# A nanobody against a glyoxalase family protein

A phenylalanine in a surface loop, flanked by a lysine and a proline, is the landmark of this site on a glyoxalase family protein from Actinomycetes. Nearby lie a helical tyrosine and several strands bearing both polar and nonpolar side chains.

Target sequence: MSQTFTPYIMFPGNADEVFHYYQAIFGGELQIGHYSDVDTSKFPFDPPAEAVSHAELDGGLIHLAGGDGIAGPGRTLPPLDSDVYSFLIGLDSVPEAEALIAKLTGTGATVSMPFALAPWGDHYGQVTDRFGVMWAIVVPGTR

Starting nanobody: DVQLVESGGGLVQPGGSLRLSCAASESISGLDILAWYRQGPGEQRELVAVIIGRPQTFYADSVKGRFTISRDNAKNMVYLLMSNLRPEDTAVYYCNRSENGPWGQGTQVTVSS

Here is the predicted structure of the unmutated complex.
Amino acid sequence: MSQTFTPYIMFPGNADEVFHYYQAIFGGELQIGHYSDVDTSKFPFDPPAEAVSHAELDGGLIHLAGGDGIAGPGRTLPPLDSDVYSFLIGLDSVPEAEALIAKLTGTGATVSMPFALAPWGDHYGQVTDRFGVMWAIVVPGTR
Amino acid sequence: DVQLVESGGGLVQPGGSLRLSCAASESISGLDILAWYRQGPGEQRELVAVIIGRPQTFYADSVKGRFTISRDNAKNMVYLLMSNLRPEDTAVYYCNRSENGPWGQGTQVTVSS
């Protein structure tokens, strides 16, 4: 078995919506499980039936896994958006990057940095999707 | 139909440690919920620990802080590391997919002075 790396997100209750949205945007195959799929009566916590126990999207532009977080008593789940980390997608061509950005902006993303030729030679831009996740999009320059 | 086979039980003194293993007959990488249960004589089977996805773990209050569930998808294994064992931990221990599938034979853990 080779080493792998997969971002794993603990969603604030909306994993089902986000994973289906990302499948529509980025493509790939979605495997998704819900707590309603199993008997949780003996669990030491009480998960919502609709909550995602585990999901994995792979085979398209991204490989992402996660599920809905479970808040302890008196706690709320953290929001999905972050000022600290984001994700970077490298693409082969400017038309492909522009198409992806248009899919995102057409479905509620905000342009955080317009996609354009950068001083270092790459085309680069940033969009924040409707769920608050920032996607940086890069097309490397010729080297 | 995944077959899960438990091992690693034995006789141990109070305060001791033991690691239980659960071997799967096929890949567990697609299994999103795996759990350990235990059953004492004349008792109902009770959930001890559950692992959901890859990082989320939850425990019964009676074992929290003493037991650790883990999984190794590459080896098709689930583990239960038991420490600071007590006589009330004496039971047959079972691994299962949150009660979704046939129960194995289990592995006996006996904690006695």

All structures and binding outcomes here come from computation, not experiment. Numbering runs sequentially along each chain, without an antibody scheme.

Initially, the nanobody's I33, L47 and V50 surround that phenylalanine, the target's F43. The binder's CDR2 loop stretches from target P44 and F45 to Y8, M10 and E56, while CDR3 meets D39 and K42. Each variant is compared with the incumbent, the best design so far. Replacements are always in the binder.

## 1. Positions 50 and 54

V to F at position 50 and R to E at position 54, both in CDR2, are predicted to diminish binding. The variant has no reliable placement on the target. In the incumbent, V50 touches target F43 and R54 forms a salt bridge with target E56. Crowding by the ring and repulsion between glutamates are both plausible causes.

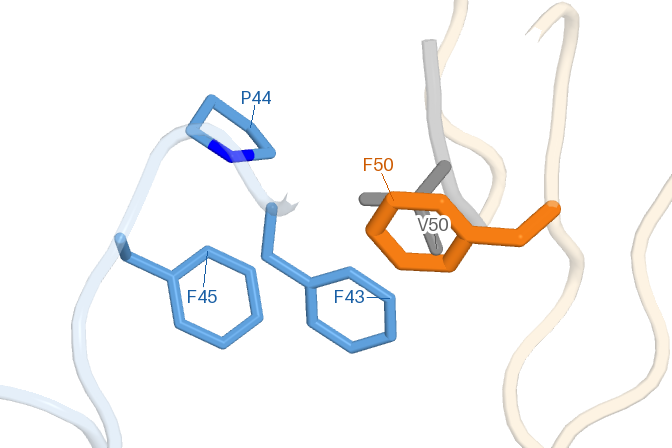
V to F at position 50 is shown near F43, P44 and F45, with the old side chain gray, the new one orange and target residues blue. Dashes in these pictures mark polar contacts in a single prediction; the discussion ignores those that don't recur across predictions.

## 2. Positions 30 and 56

G to N at position 30 (CDR1) and Q to R at position 56 (CDR2) are predicted to boost binding, and both are kept. N30 gains contact with target H54. Where glutamine met only target M10, R56 also reaches Y8 and hydrogen-bonds to Y35 and the backbone of S53 and D68. Arginine's length and hydrogen-bond donors seem to suit this spot. Binder L31 also settles against the target's strands, while binder D32 loses its contacts.

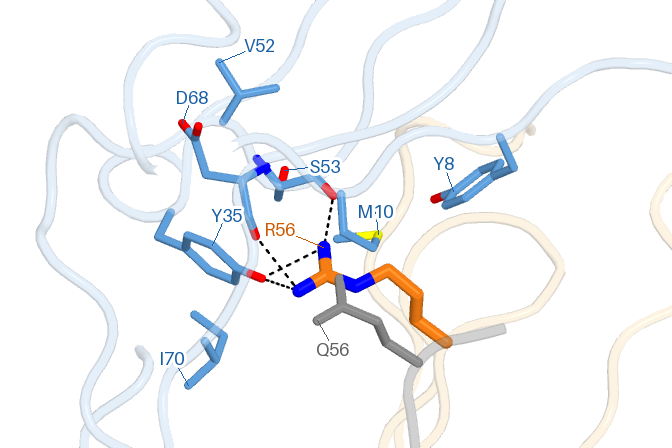
Q to R at position 56 is shown with target Y8, M10, Y35, S53 and D68.

## 3. Positions 56 and 97

With R to L at position 56 and R to M at position 97 (CDR3), the variant is predicted to diminish binding. Leucine retains target M10 but cannot supply arginine's hydrogen bonds, a likely cost. M97 only grazes target V38, and its predecessor had no steady contact.

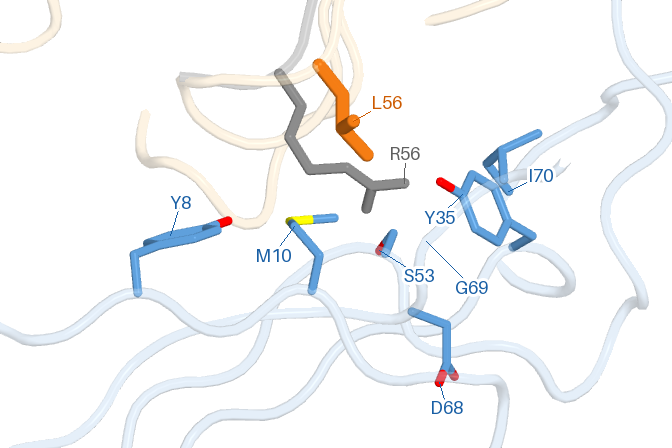
R to L at position 56 appears among target Y8, M10, Y35, S53 and D68.

## 4. Positions 31 and 53

L to R at position 31 (CDR1), with G to A at position 53 (CDR2), is predicted to diminish binding sharply. No trustworthy complex emerges. The incumbent's L31 lies against target Q31, I32 and H54, where a long, charged side chain may fit poorly. G53 only brushes target Y8 and H54, but even an added methyl could disturb its loop.

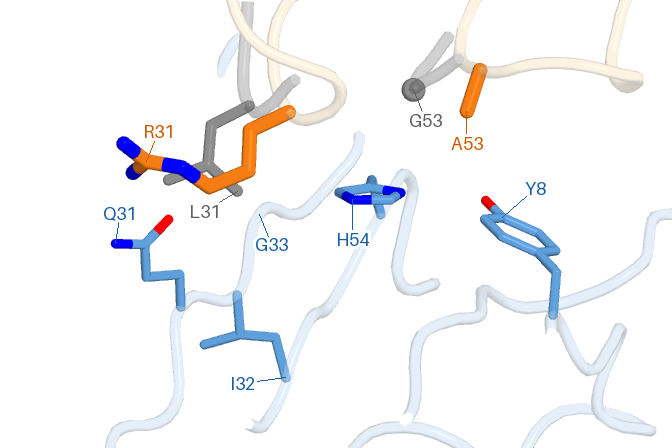
L to R at position 31 and G to A at position 53 are shown with target Y8, Q31, I32 and H54.

## 5. Positions 33 and 59

Pairing I to L at position 33 (CDR1) with Y to Q at position 59 (CDR2) is predicted to diminish binding greatly. The binding geometry becomes uncertain. I33 nestles among target Y35, V38, F43 and S53, whereas Y59 hardly reaches P44. Leucine's different branching may spoil a close fit, though Y59 could matter to the nanobody's own structure.

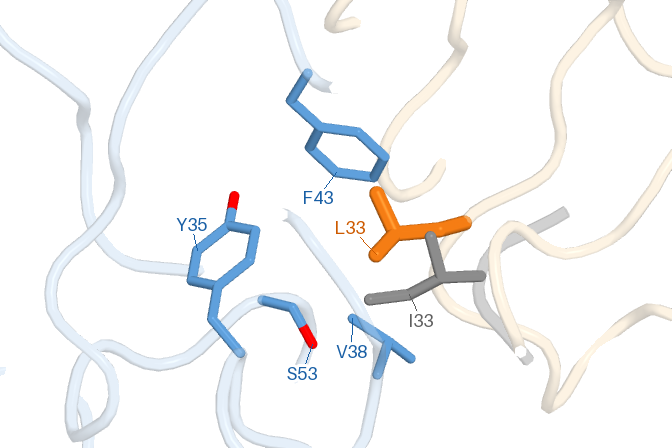
I to L at position 33 is shown among target Y35, V38, F43 and S53.

## 6. Positions 52 and 58

Two CDR2 replacements, I to V at position 52 and F to Y at position 58, are predicted to boost binding and join the incumbent. V52 keeps target Y35 and S53 but gives up F45. Y58 rests against target P44 and F45, as phenylalanine did. Contact with target Y8 passes from binder R56 to R54. These small shifts do not clearly explain the gain.

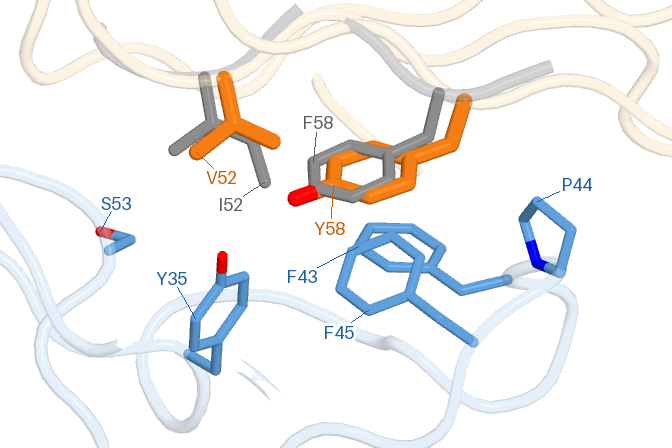
I to V at position 52 and F to Y at position 58 are shown with target Y35, P44, F45 and S53.

## 7. Positions 58 and 98

Y to R at position 58 and S to N at position 98 (CDR3) are predicted to diminish binding steeply, leaving no credible docked arrangement. Target P44 and F45 offer a nonpolar surface that probably suits a ring better than a charge. The incumbent's S98 sits beside target V38 and F43, so asparagine may contribute too.

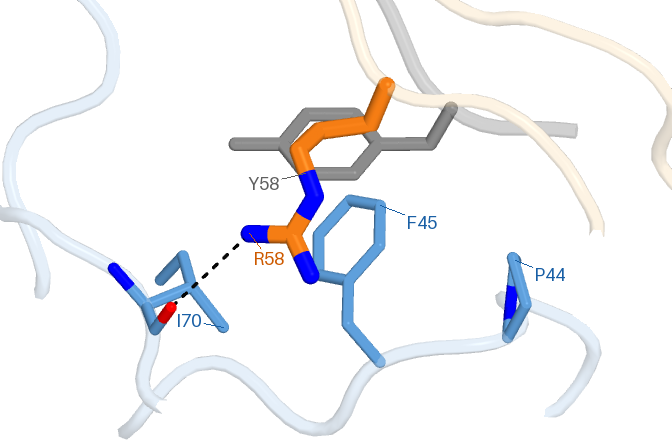
Y to R at position 58 appears beside target P44, F45 and I70.

## 8. Positions 98 and 101

In CDR3, S to D at position 98 and G to A at position 101 are predicted to boost binding. Both carry forward. D98 keeps target V38, trades F43 for D39 and hydrogen-bonds to the D39 backbone, whose amide could suit a carboxylate. Binder E99 moves clear of that like-charged aspartate but loses its salt bridge to K42, and framework L47 gains target P44. Position 101 makes no steady contact either way, though an indirect effect is possible.

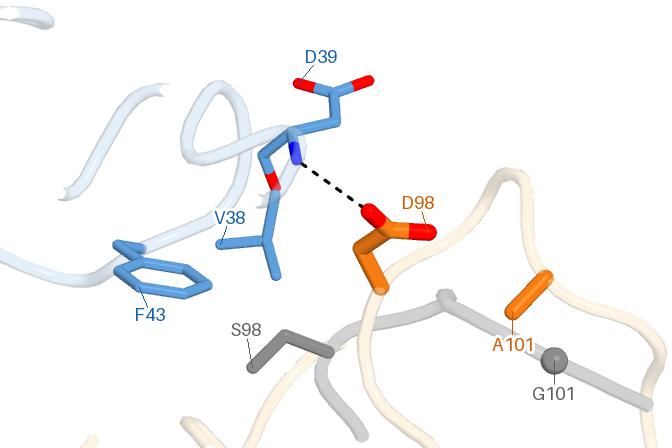
S to D at position 98 and G to A at position 101 are shown with target V38, D39 and F43.

## 9. Positions 54 and 58

Combining R to H at position 54 with Y to L at position 58 is predicted to diminish binding. The new histidine touches target Y8 but loses arginine's contact with target H54 and its salt bridge to E56. L58 still meets target F45, with a smaller, nonaromatic surface. Either change could be responsible.

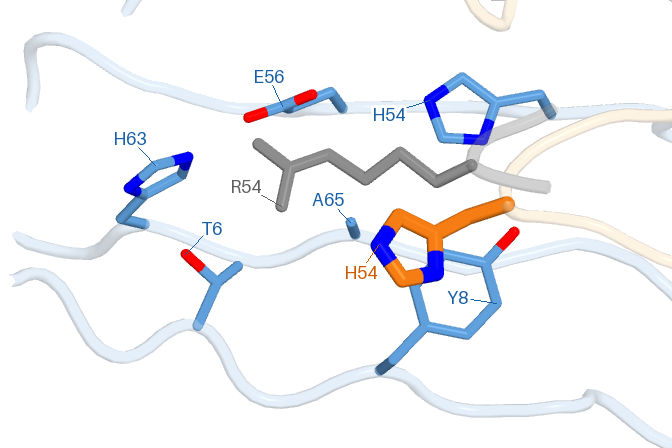
R to H at position 54 is shown near target Y8, H54 and E56.

## 10. Positions 31 and 33

Within CDR1, L to K at position 31 and I to L at position 33 are predicted to diminish binding substantially. K31 holds target H54 but loses Q31 and I32. L33 keeps target Y35 and V38 but loses F43 and S53. Binder E99 regains its salt bridge to K42, which apparently cannot offset the poorer packing.

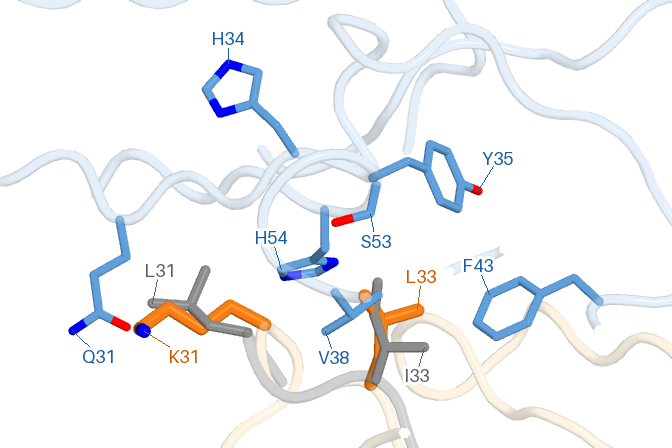
L to K at position 31 and I to L at position 33 are shown with target Q31, Y35, V38, F43, S53 and H54.

## 11. Positions 58 and 99

Y to K at position 58 and E to I at position 99 (CDR3) are predicted to diminish binding severely. The model cannot place this variant with confidence. A positive charge again replaces the ring beside target F45, while isoleucine removes the acid next to target K42. Both look chemically mismatched.

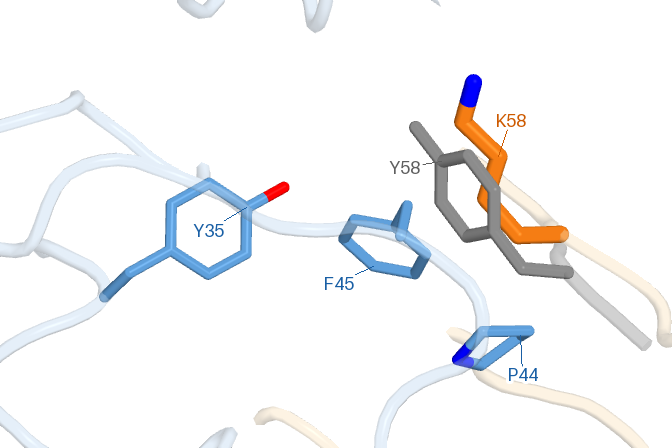
Y to K at position 58 appears with target Y35, P44 and F45.

## 12. Positions 54 and 98

Together, R to L at position 54 and D to Y at position 98 are predicted to diminish binding by a wide margin. No dependable binding mode remains. Leucine cannot reproduce the salt bridge to target E56, and tyrosine may be too bulky where aspartate meets target V38 and the D39 backbone.

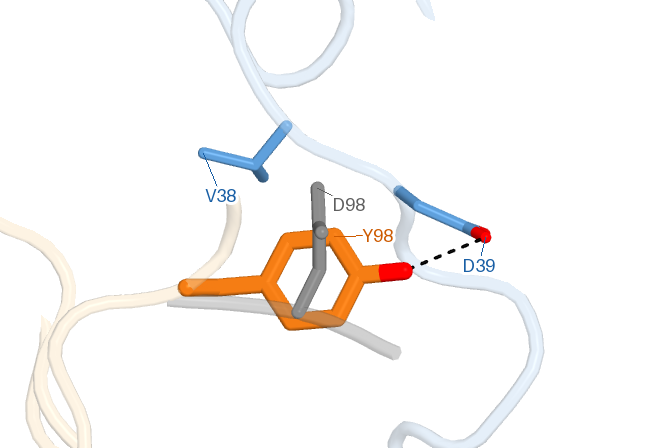
D to Y at position 98 is shown beside target V38 and D39.

## 13. Positions 52 and 98

V to M at position 52, alongside D to N at position 98, is predicted to diminish binding markedly. The nanobody's placement is again unresolved. Methionine may overfill the space by target Y35 and S53. Asparagine keeps aspartate's shape without its charge and may be a weaker partner for the target's D39 backbone.

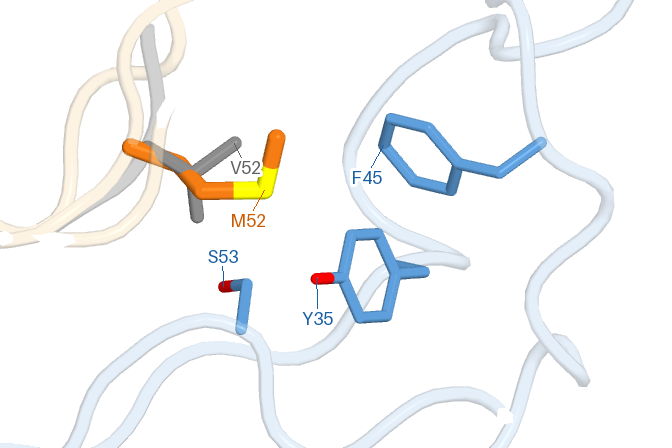
V to M at position 52 is shown with target Y35, F45 and S53.

## 14. Positions 33 and 54

The variant with I to V at position 33 and R to D at position 54 is predicted to diminish binding. The shorter V33 retains only target F43, losing Y35, V38 and S53. D54 has no steady partner, possibly because it is short and shares the charge of target E56.

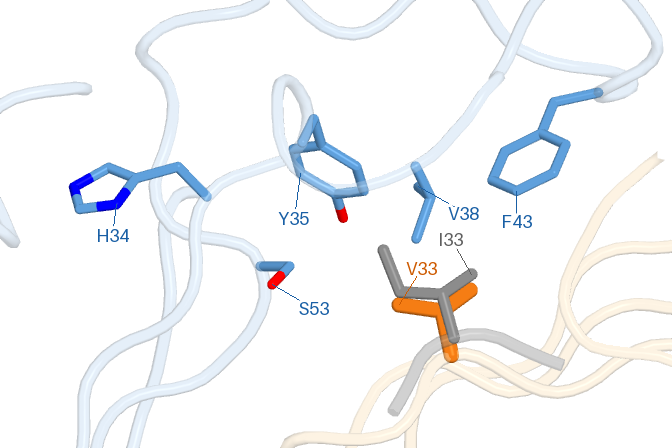
I to V at position 33 appears among target Y35, V38, F43 and S53.

## 15. Positions 54 and 55

R to P at position 54 and P to V at position 55, neighbors in CDR2, are predicted to boost binding and enter the incumbent. P54 preserves contact with target Y8 and H54 without the E56 salt bridge, so that bridge appears dispensable. Position 55 has no steady contact before or after. Moving the proline may shape the loop favorably. Binder Y58 regains target P44, while I33 loses V38.

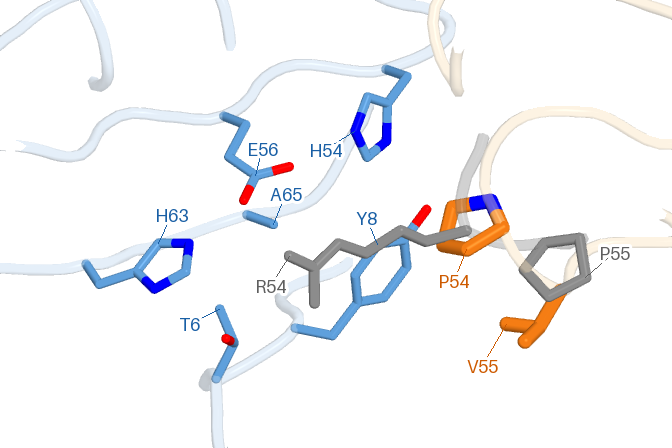
R to P at position 54 and P to V at position 55 are shown near target Y8, H54 and E56.

## 16. Positions 30 and 98

N to R at position 30 and D to K at position 98 are predicted to diminish binding considerably. R30 exchanges contact with target H54 for a salt bridge to E56. K98 loses target V38 and D39, including the backbone hydrogen bond, and binder E99 shifts from K42 to D39. The disruption in CDR3 may outweigh the new charge pair.

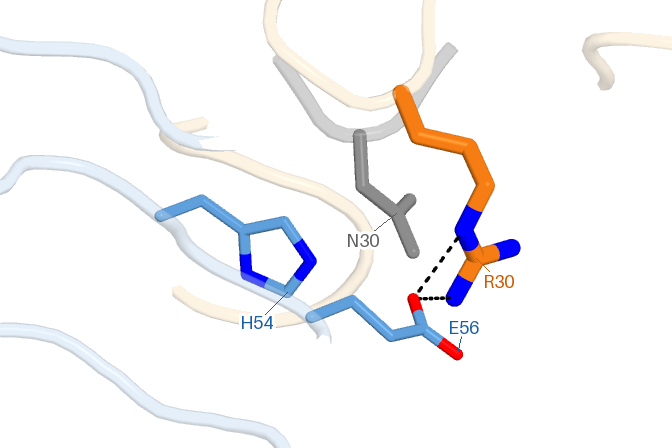
N to R at position 30 is shown with target H54 and E56.

## 17. Positions 56 and 99

R to Y at position 56, with E to Q at position 99, is predicted to diminish binding heavily. Y56 touches target Y8 and M10 but lacks the hydrogen bonds that R56 now makes to Y8 and the S53 backbone. Neutral Q99 loses the incumbent's salt bridge to target K42, and binder D98 loses packing against D39. Both replacements remove polar interactions, which probably explains the decline.

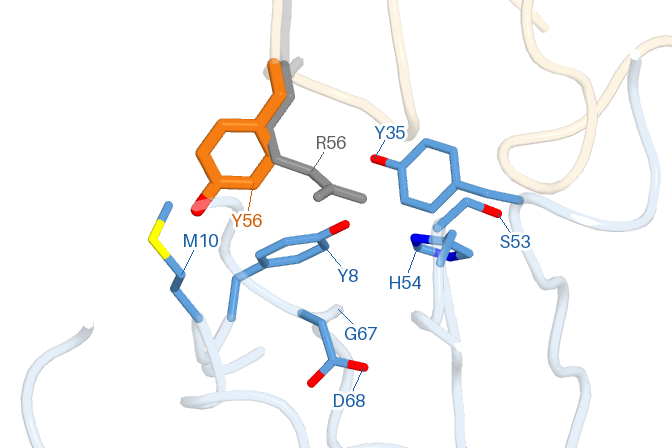
R to Y at position 56 appears among target Y8, M10, Y35 and S53.

## What the target wants

The best design is variant 15, which carries N30, V52, P54, V55, R56, Y58, D98 and A101. Its interface is confidently modelled, and it is predicted to bind far better than the start.

Final nanobody: DVQLVESGGGLVQPGGSLRLSCAASESISNLDILAWYRQGPGEQRELVAVIVGPVRTYYADSVKGRFTISRDNAKNMVYLLMSNLRPEDTAVYYCNRDENAPWGQGTQVTVSS

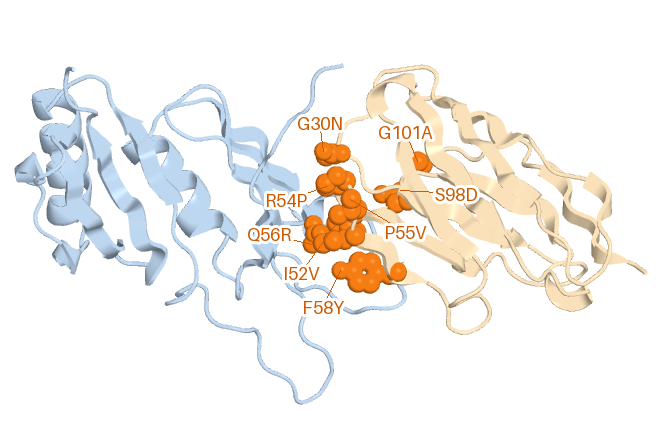
The final complex shows the target in pale blue, the binder in pale orange and side chains that differ from the start as orange spheres.

Because replacements come in pairs, individual preferences remain inferences. The predictions favor a closely fitted nonpolar core: binder I33, L47 and V50 around target F43, a compact V52 against Y35 and S53, and an aromatic ring at position 58 over P44 and F45. Along the target's strands, they favor L31 against Q31, I32 and H54, with N30 beside H54 and P54 against Y8 and H54.

The favored polar contacts are specific. Binder R56 lies against target M10 and hydrogen-bonds to Y8 and the S53 backbone. A short acid at position 98 meets the D39 backbone, and E99 pairs with K42.

The predictions argue against positive charges at positions 31, 58 and 98, acids at 54, reshaping I33, enlarging 50 or 52, and giving up R56, D98 or E99. Close packing and backbone hydrogen bonds appear to matter more here than a salt bridge to target E56.